Q: What is the target, and where does the binder sit on it?

A: It is a ferric uptake regulator family protein from Bacteroidota. The site combines a largely hydrophobic helical patch, an acidic stretch near the N-terminus and neighboring loops. All structures and binding outcomes here are computed predictions, not measurements.

Q: The target sequence is: MDTDLIEDRLQEKKIRPTAMRLLVYNILKEAKGAISLTDIETMFLTNSSLEIPVDRTTIYRTVKTFEKKGVAHAIEQGNGVMAYALCQSNCQENQHKDQHLHFYCERCKKTSCLRDQQIPNVSLPTGYQIHDLNFTAKGICDQCV

The starting minibinder, of 94 residues, is: MDLIDFFRDFMERLFRRARNAPEEEREALRDEYEENKDFIYMLLLRYFERKEERLERARSREERRRLRERMRRERERAREFFREQNRWIREIFQ

Predicted starting complex, target first:
């Protein structure tokens, strides 16, 4: 992937591009699903072109900036570990409108982003305020059946 | 992915922004350029440190020789990259 496309995406979301931010973005894009901070660390260490230890605090800060600015969203997996995936194009600063179904496979422990599945609109009683809404399903994925 | 290839276009765009910027913005863009250059330099130092550790764990002389030769080529590419970056930095401030 060209770094100019990553740079443009970050600038659209008002994030100053830096070398570190481009790396983390590229890792999230190549992940093909939601991945944890530990998975990101592992990909830095195991990618044959990288094979470097990057500080976990720096990874965490980068991912949280991406979440805050609507570049990525956080997913509570069924195992208590947070995972992260890139938003498509409709997340806003401090609001995530990239709502879709996340599927946690109990066998392979991976979380998939099922973007083609429709999720229901949710209405709440008067006086309730939604700050965050997540749709997660658990089961066995098609690769583990 | 080759780190040098991954960052080449980004650093060139950053250089062009700094060169074309109004004088009052140029020092800040130079600092931004240098910060990214230094970060890439640190990444490559860590990369080569880990490759050296693997080299010491290689099981055969032939494997060690192949790894050492590949690392020599990669180090030369890295040196050429940073010589280019240093030429660009000098151009901004002439």
């Amino acid at each position: 992937m060209d770094t100019d496309l990553i740079e443009d995406r970050l600038q659209e979301k008002k994030i100053r591009p830096t070398a570190m931010r481009l790396l983390v973005y590229n890792i999230l894009k190549e992940a093909k699903g939601a991945i944890s901070l530990t998975d990101i660390e592992t990909m830095f260490l195991t990618n044959s072109s990288l094979e470097i230890p990057v500080d976990r605090t720096t990874i965490y800060r980068t991912v949280k900036t991406f979440e805050k600015k609507g570049v990525a969203h956080a997913i509570e997996q069924g195992n208590g570990v947070m995972a992260y995936a890139l938003c498509q194009s409709n997340c806003q600063e401090n609001q995530h409108k990239d709502q879709h179904l996340h599927f946690y496979c109990e066998r392979c422990k991976k979380t998939s982003c099922l973007r083609d599945q429709q999720i229901p609109n949710v209405s709440l009683p008067t006086g309730y305020q939604i700050h965050d809404l997540n749709f997660t399903a658990k089961g066995i994925c098609d690769q583990c059946v | 992915m080759d780190l040098i290839d991954f960052f080449r276009d980004f650093m060139e765009r950053l250089f062009r922004r700094a060169r074309n910027a109004p004088e009052e913005e140029r020092e800040a863009l130079r600092d931004e350029y240098e910060e990214n250059k230094d970060f890439i330099y640190m990444l490559l130092l860590r990369y080569f440190e880990r490759k050296e550790e693997r080299l010491e764990r290689a099981r055969s002389r032939e494997e060690r020789r192949r790894l050492r030769e590949r690392m020599r080529r990669e180090r030369e590419r890295a040196r050429e990259f940073f010589r280019e970056q240093n030429r660009w930095i000098r151009e901004i401030f002439q």

Each variant builds on the best design so far. What happens with the binder changes E32Y and F39W?

A: By the model, this variant is less likely to bind and is dropped. On helix 2, Tyr32 gives up Glu32's salt bridge to target Arg16 and hydrogen-bonds to the target's Pro17 backbone. Trp39 keeps Phe39's contacts with target Ala19 and Met20 and adds Leu23. The lost charge pair or the extra bulk may outweigh these gains.

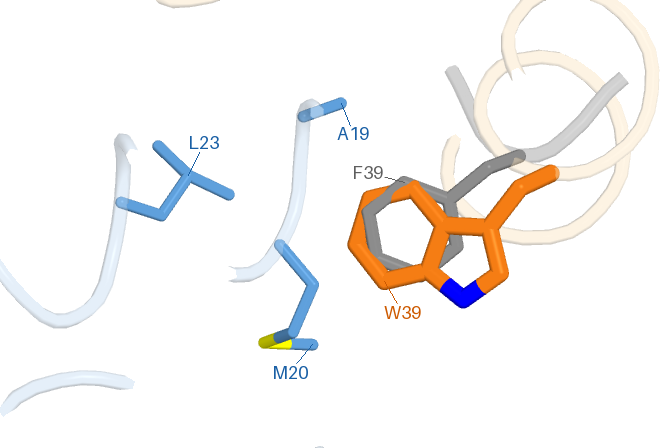
F39W beside target Ala19, Met20 and Leu23, with the old side chain gray, the new one orange and target residues blue. Here and below, any dashes link polar atoms that lie close in one sampled model; the description keeps to bonds found in a majority of the models.

Q: What about M1I with F7H?

A: Binding becomes far less likely in the model, so the starting design stays. Binder Met1, in the opening loop, originally makes a backbone hydrogen bond to target Ser49, while Phe7 on helix 1 rests against target Ala19 and Leu23. The variant cannot be placed reliably, but polar histidine plausibly suits that nonpolar surface poorly.

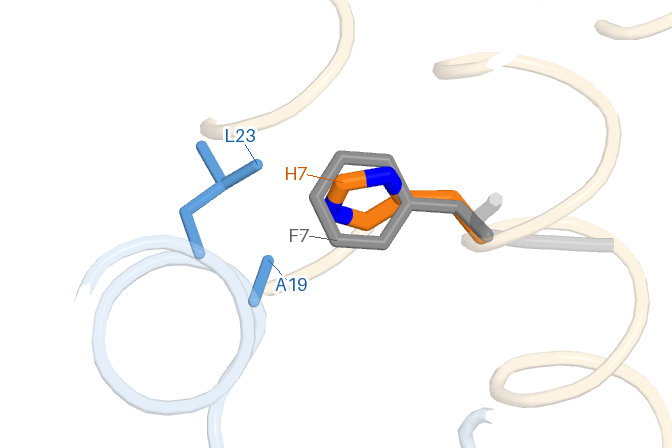
F7H, overlaid on the earlier design's pose, near target Ala19 and Leu23.

Q: How do D2K and Y47K fare?

A: The model rates this variant far more likely to bind, making it the best design so far. On helix 2, Tyr47 lies against target Leu50 and Ile52; Lys47 keeps the Ile52 contact and hydrogen-bonds to the Leu50 backbone. Lysine's hydrocarbon stem and charged tip may suit this loop. In the binder's own loop, Asp2 grazes target Ser49, whereas Lys2 has no stable partner. Elsewhere, binder Asp9 meets target Thr3, binder Arg50 meets target Leu45, and binder Glu74 nears the like-charged target Glu51. Neither change can be credited alone.

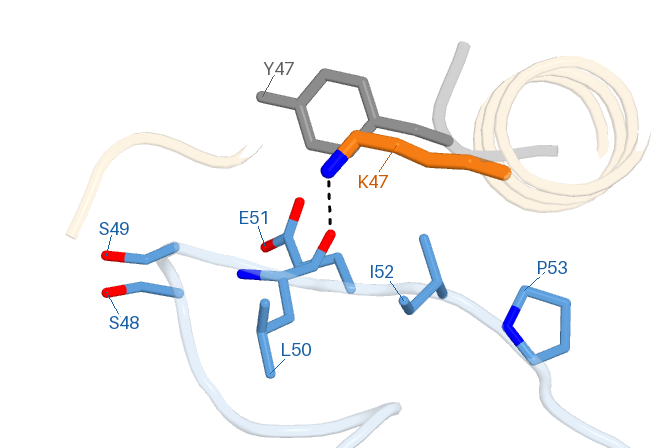
Y47K beside target Ser48 through Pro53.

Q: And N36L with I40T?

A: This pair is far less likely to bind, by the model, and is discarded. Both positions are on helix 2 facing target Ala19: Asn36 hydrogen-bonds to its backbone and Ile40 presses against it. Leucine's side chain cannot make that bond, and threonine offers less hydrophobic surface. Either could matter, though there is no dependable pose to inspect.

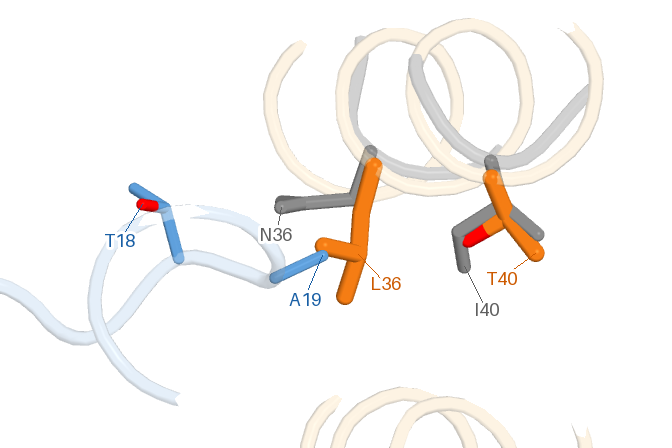
N36L and I40T, overlaid on the earlier design's pose, near target Thr18 and Ala19.

Q: What comes of R13S and F39E?

A: They make binding more likely, according to the model, and both are carried forward. On helix 1, Ser13 replaces Arg13's salt bridge to target Glu7 with a hydrogen bond. Glu39 still touches target Met20, as Phe39 does, but also hydrogen-bonds to the Ala19 and Met20 backbone. These residues begin a target helix, where free amide groups generally welcome a carboxylate, which may explain part of the gain. Binder Leu43 and Arg50 also pick up target Met20 and Pro53, respectively, while binder Lys47 leaves target Ile52.

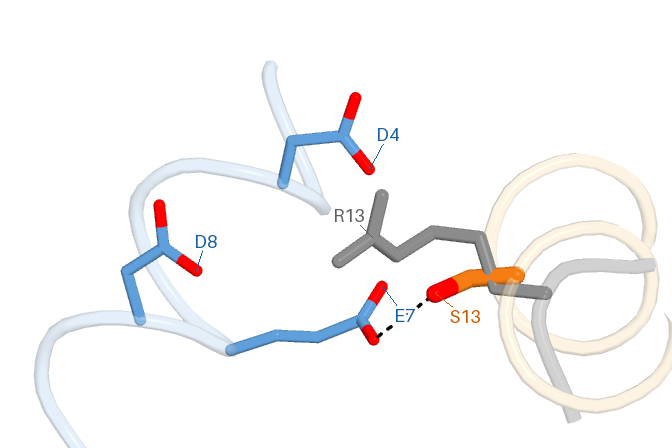
R13S near target Asp4, Glu7 and Asp8.

Q: What do E32H and N36Q do?

A: The modelled chance of binding is about the same, so neither is kept. His32 retains contact with target Arg16 and adds hydrogen bonds to it and to the Pro17 backbone. Gln36 preserves Asn36's contact with target Thr18 and bond to the Ala19 backbone, suggesting either amide can serve. Binder Glu39 loses its own bond to that backbone, perhaps offsetting the additions.

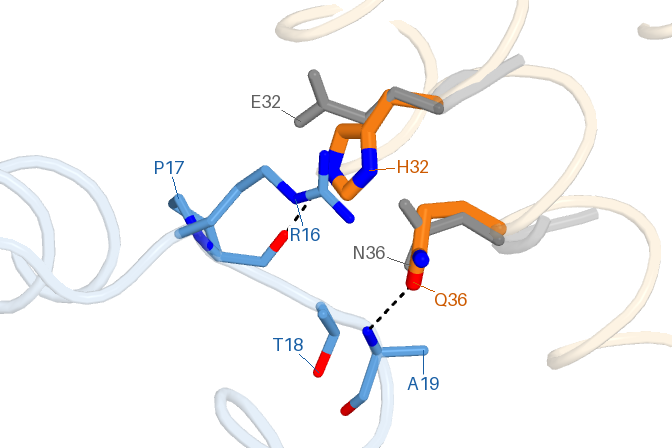
E32H and N36Q beside target Arg16 through Ala19.

Q: And if E32H comes with E56R?

A: The variant is about as likely to bind, by the model, and the best design so far stands. His32 makes the same new bonds, while position 56 on helix 2 has no lasting target contact with either charge. Binder Phe7 loses touch with target Ala19.

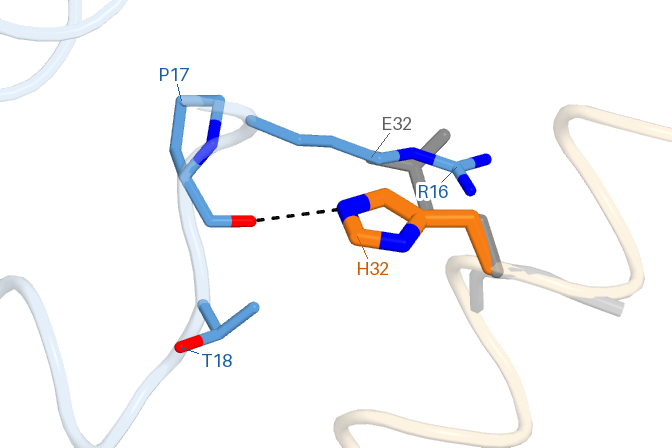
E32H near target Arg16, Pro17 and Thr18.

Q: How about E32H with R54K?

A: Again the model finds binding about equally likely, and nothing is adopted. His32 repeats its bonds, and Lys54 on helix 2 forms a salt bridge to target Glu51, which Arg54 no longer holds in the best design so far. The added polar contacts may merely replace interactions with water.

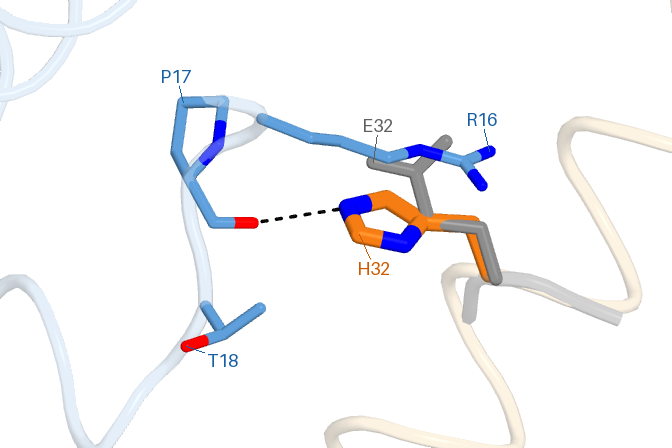
E32H with target Arg16, Pro17 and Thr18.

Q: What is the effect of S13H and R50Y?

A: They leave the predicted likelihood of binding essentially level and are set aside. His13 hydrogen-bonds to target Asp4 as well as Glu7, where serine reaches only Glu7. On helix 2, Tyr50 covers target Leu45 and Pro53 just as Arg50 does, suggesting that either a ring or a long stem supplies enough surface.

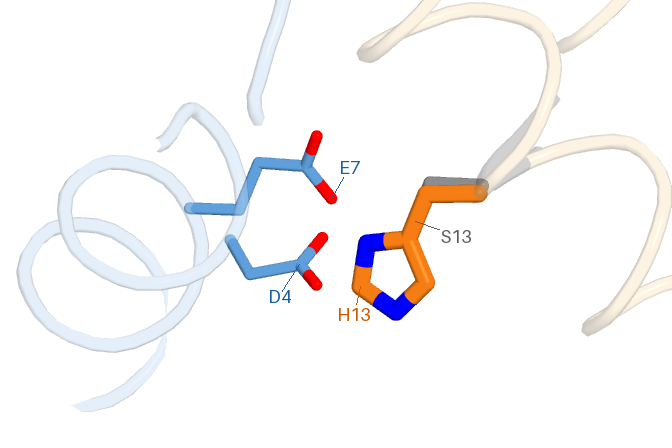
S13H beside target Asp4 and Glu7.

Q: What happens with F6P and F10L?

A: Binding is less likely, by the model, so both helix 1 phenylalanines stay. Phe6 spans target Met1, Thr3, Leu22 and Leu23, but Pro6 reaches only the first. Leu10 keeps Phe10's contacts with target Pro17, Thr18, Ala19 and Leu22 but loses Glu7. Binder Met1 and Leu43 lose contacts too. The smaller side chains probably cover this patch less fully, and proline may distort the helix.

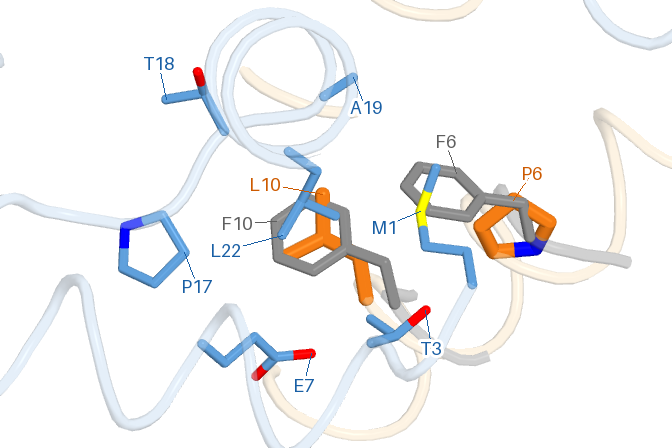
F6P and F10L among target Met1, Thr3, Glu7, Pro17, Thr18, Ala19 and Leu22.

Q: And D9S with K51E?

A: The model sees no real shift in the chance of binding, and neither change is retained. On helix 1, Ser9 hydrogen-bonds to target Thr3, which Asp9 simply touches. On helix 2, K51E turns a salt bridge with target Glu51 into a meeting of like charges, and binder Lys47 loses its bridge to that residue too. A new salt bridge from binder Arg16 to target Asp4 may compensate.

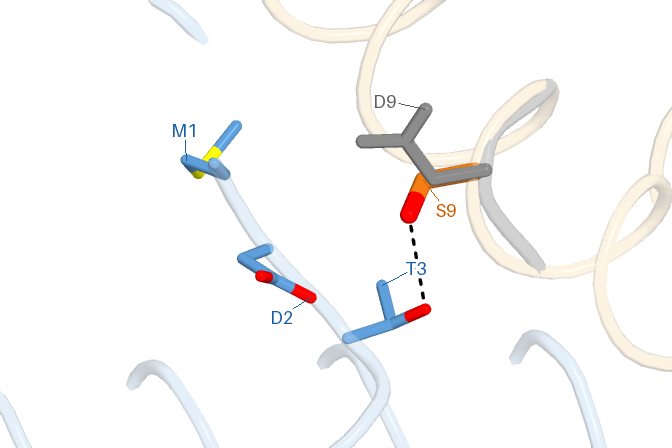
D9S near target Met1, Asp2 and Thr3.

Q: What if K51E comes with R46Q?

A: That combination is far less likely to bind, by the model, and is dropped. Gln46 on helix 2 touches target Pro53 as Arg46 does, while both lysine bridges to target Glu51 disappear again. Since the previous variant tolerates K51E, the contacts alone do not explain the fall. Removing another positive charge near this acidic residue may be too costly.

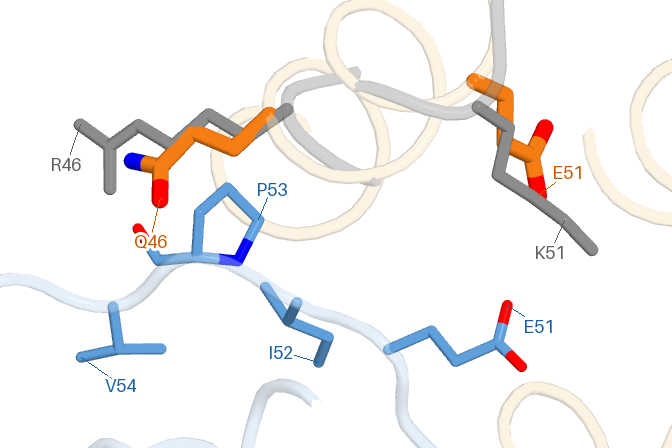
R46Q and K51E beside target Glu51, Ile52, Pro53 and Val54.

Q: How do F10Y and E39D turn out?

A: The predicted chance of binding falls sharply, so Phe10 and Glu39 remain. No trustworthy pose emerges. Tyrosine adds a hydroxyl that may fit poorly around target Ala19 and Leu22, while the shorter aspartate may not reach the target's Ala19 and Met20 backbone. Their effects cannot be separated.

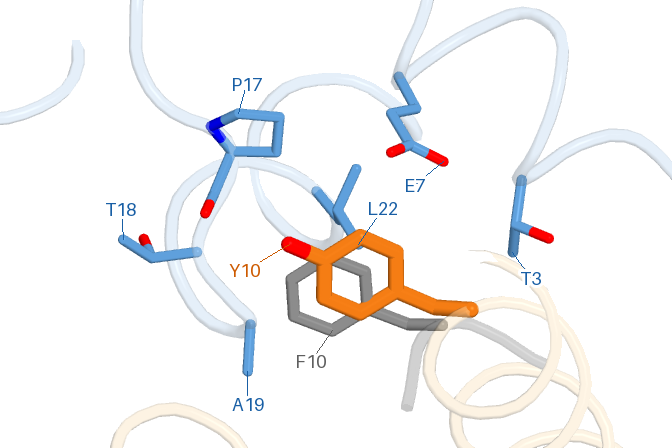
F10Y among target Thr3, Glu7, Pro17, Thr18, Ala19 and Leu22.

Q: What about M1I with F7L?

A: By the model, binding is about as likely as before, and the best design so far is unchanged. Binder Ile1 loses methionine's contact with target Met1. Leu7 keeps target Leu23 but not Ala19, while binder Leu3 gains target Leu23, Ser49 and Leu50. Tolerance of M1I here points to histidine as the likelier problem in the F7H variant, although the surrounding sequence differs.

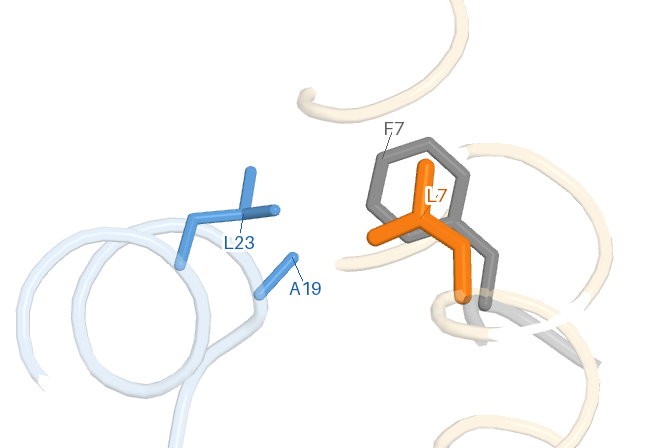
F7L beside target Ala19 and Leu23.

Q: What follows from E39R and K51F?

A: The model makes this variant far less likely to bind, and it is not kept. Arg39 loses Glu39's bonds to the target's Ala19 and Met20 backbone and finds no steady replacement, consistent with a helix start that prefers an acceptor to a positive charge. Phe51 only brushes target Glu51, forfeiting lysine's salt bridge. Both losses could contribute.

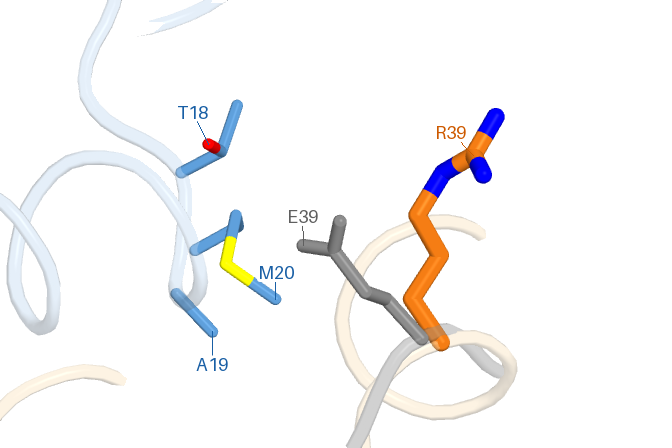
E39R near target Thr18, Ala19 and Met20.

Q: And D9S with R16Q?

A: Binding is neither clearly more nor less likely in the model, so these are left out. Ser9 keeps Asp9's contact with target Thr3 and adds a hydrogen bond. Binder Arg16 on helix 1 only skims target Asp4, so little seems lost when Gln16 has no regular partner.

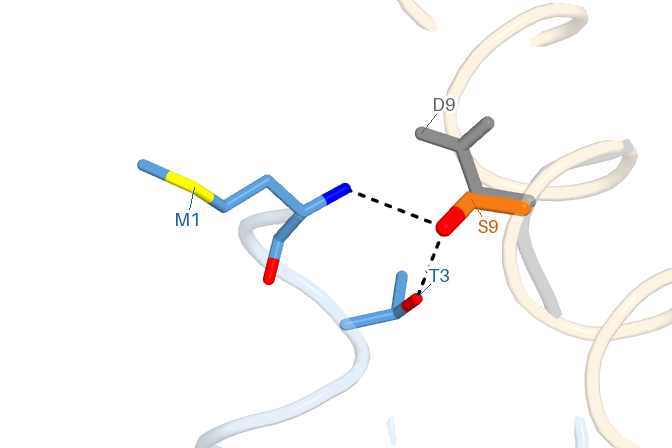
D9S beside target Met1 and Thr3.

Q: Which design is best overall?

A: The one carrying D2K, R13S, F39E and Y47K. By the model, it is far more likely to bind than the start, and its interface is predicted with confidence.

Its sequence is: MKLIDFFRDFMESLFRRARNAPEEEREALRDEYEENKDEIYMLLLRKFERKEERLERARSREERRRLRERMRRERERAREFFREQNRWIREIFQ

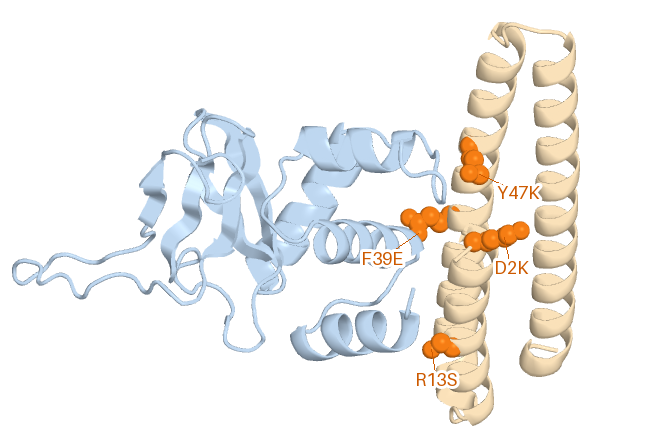
The final complex, with the target pale blue, the binder pale orange and side chains that differ from the start as orange spheres.

Q: What does this target want from a binder?

A: The predictions favor a hydrophobic face on helix 1, with Phe6, Phe7 and Phe10 covering the patch around target Ala19, Leu22 and Leu23. Leucine appears acceptable at binder position 7.

On helix 2, they favor an amide at 36 and glutamate at 39 to meet the backbone around target Ala19 and Met20, with hydrophobic Ile40 and Leu43 alongside. Farther along, long positive side chains at 46, 47 and 51 suit the target loop around Glu51, while position 50 accepts arginine or tyrosine. Extra hydrogen bonds from binder positions 9, 13 and 32 bring no clear predicted benefit.

Because the changes come in pairs, the cautions are inferences. The predictions argue against putting proline or polar groups on the aromatic face, removing the amide at 36, replacing Glu39 with a shorter or positive side chain, and stripping several positive charges from beside the target's Glu51 loop.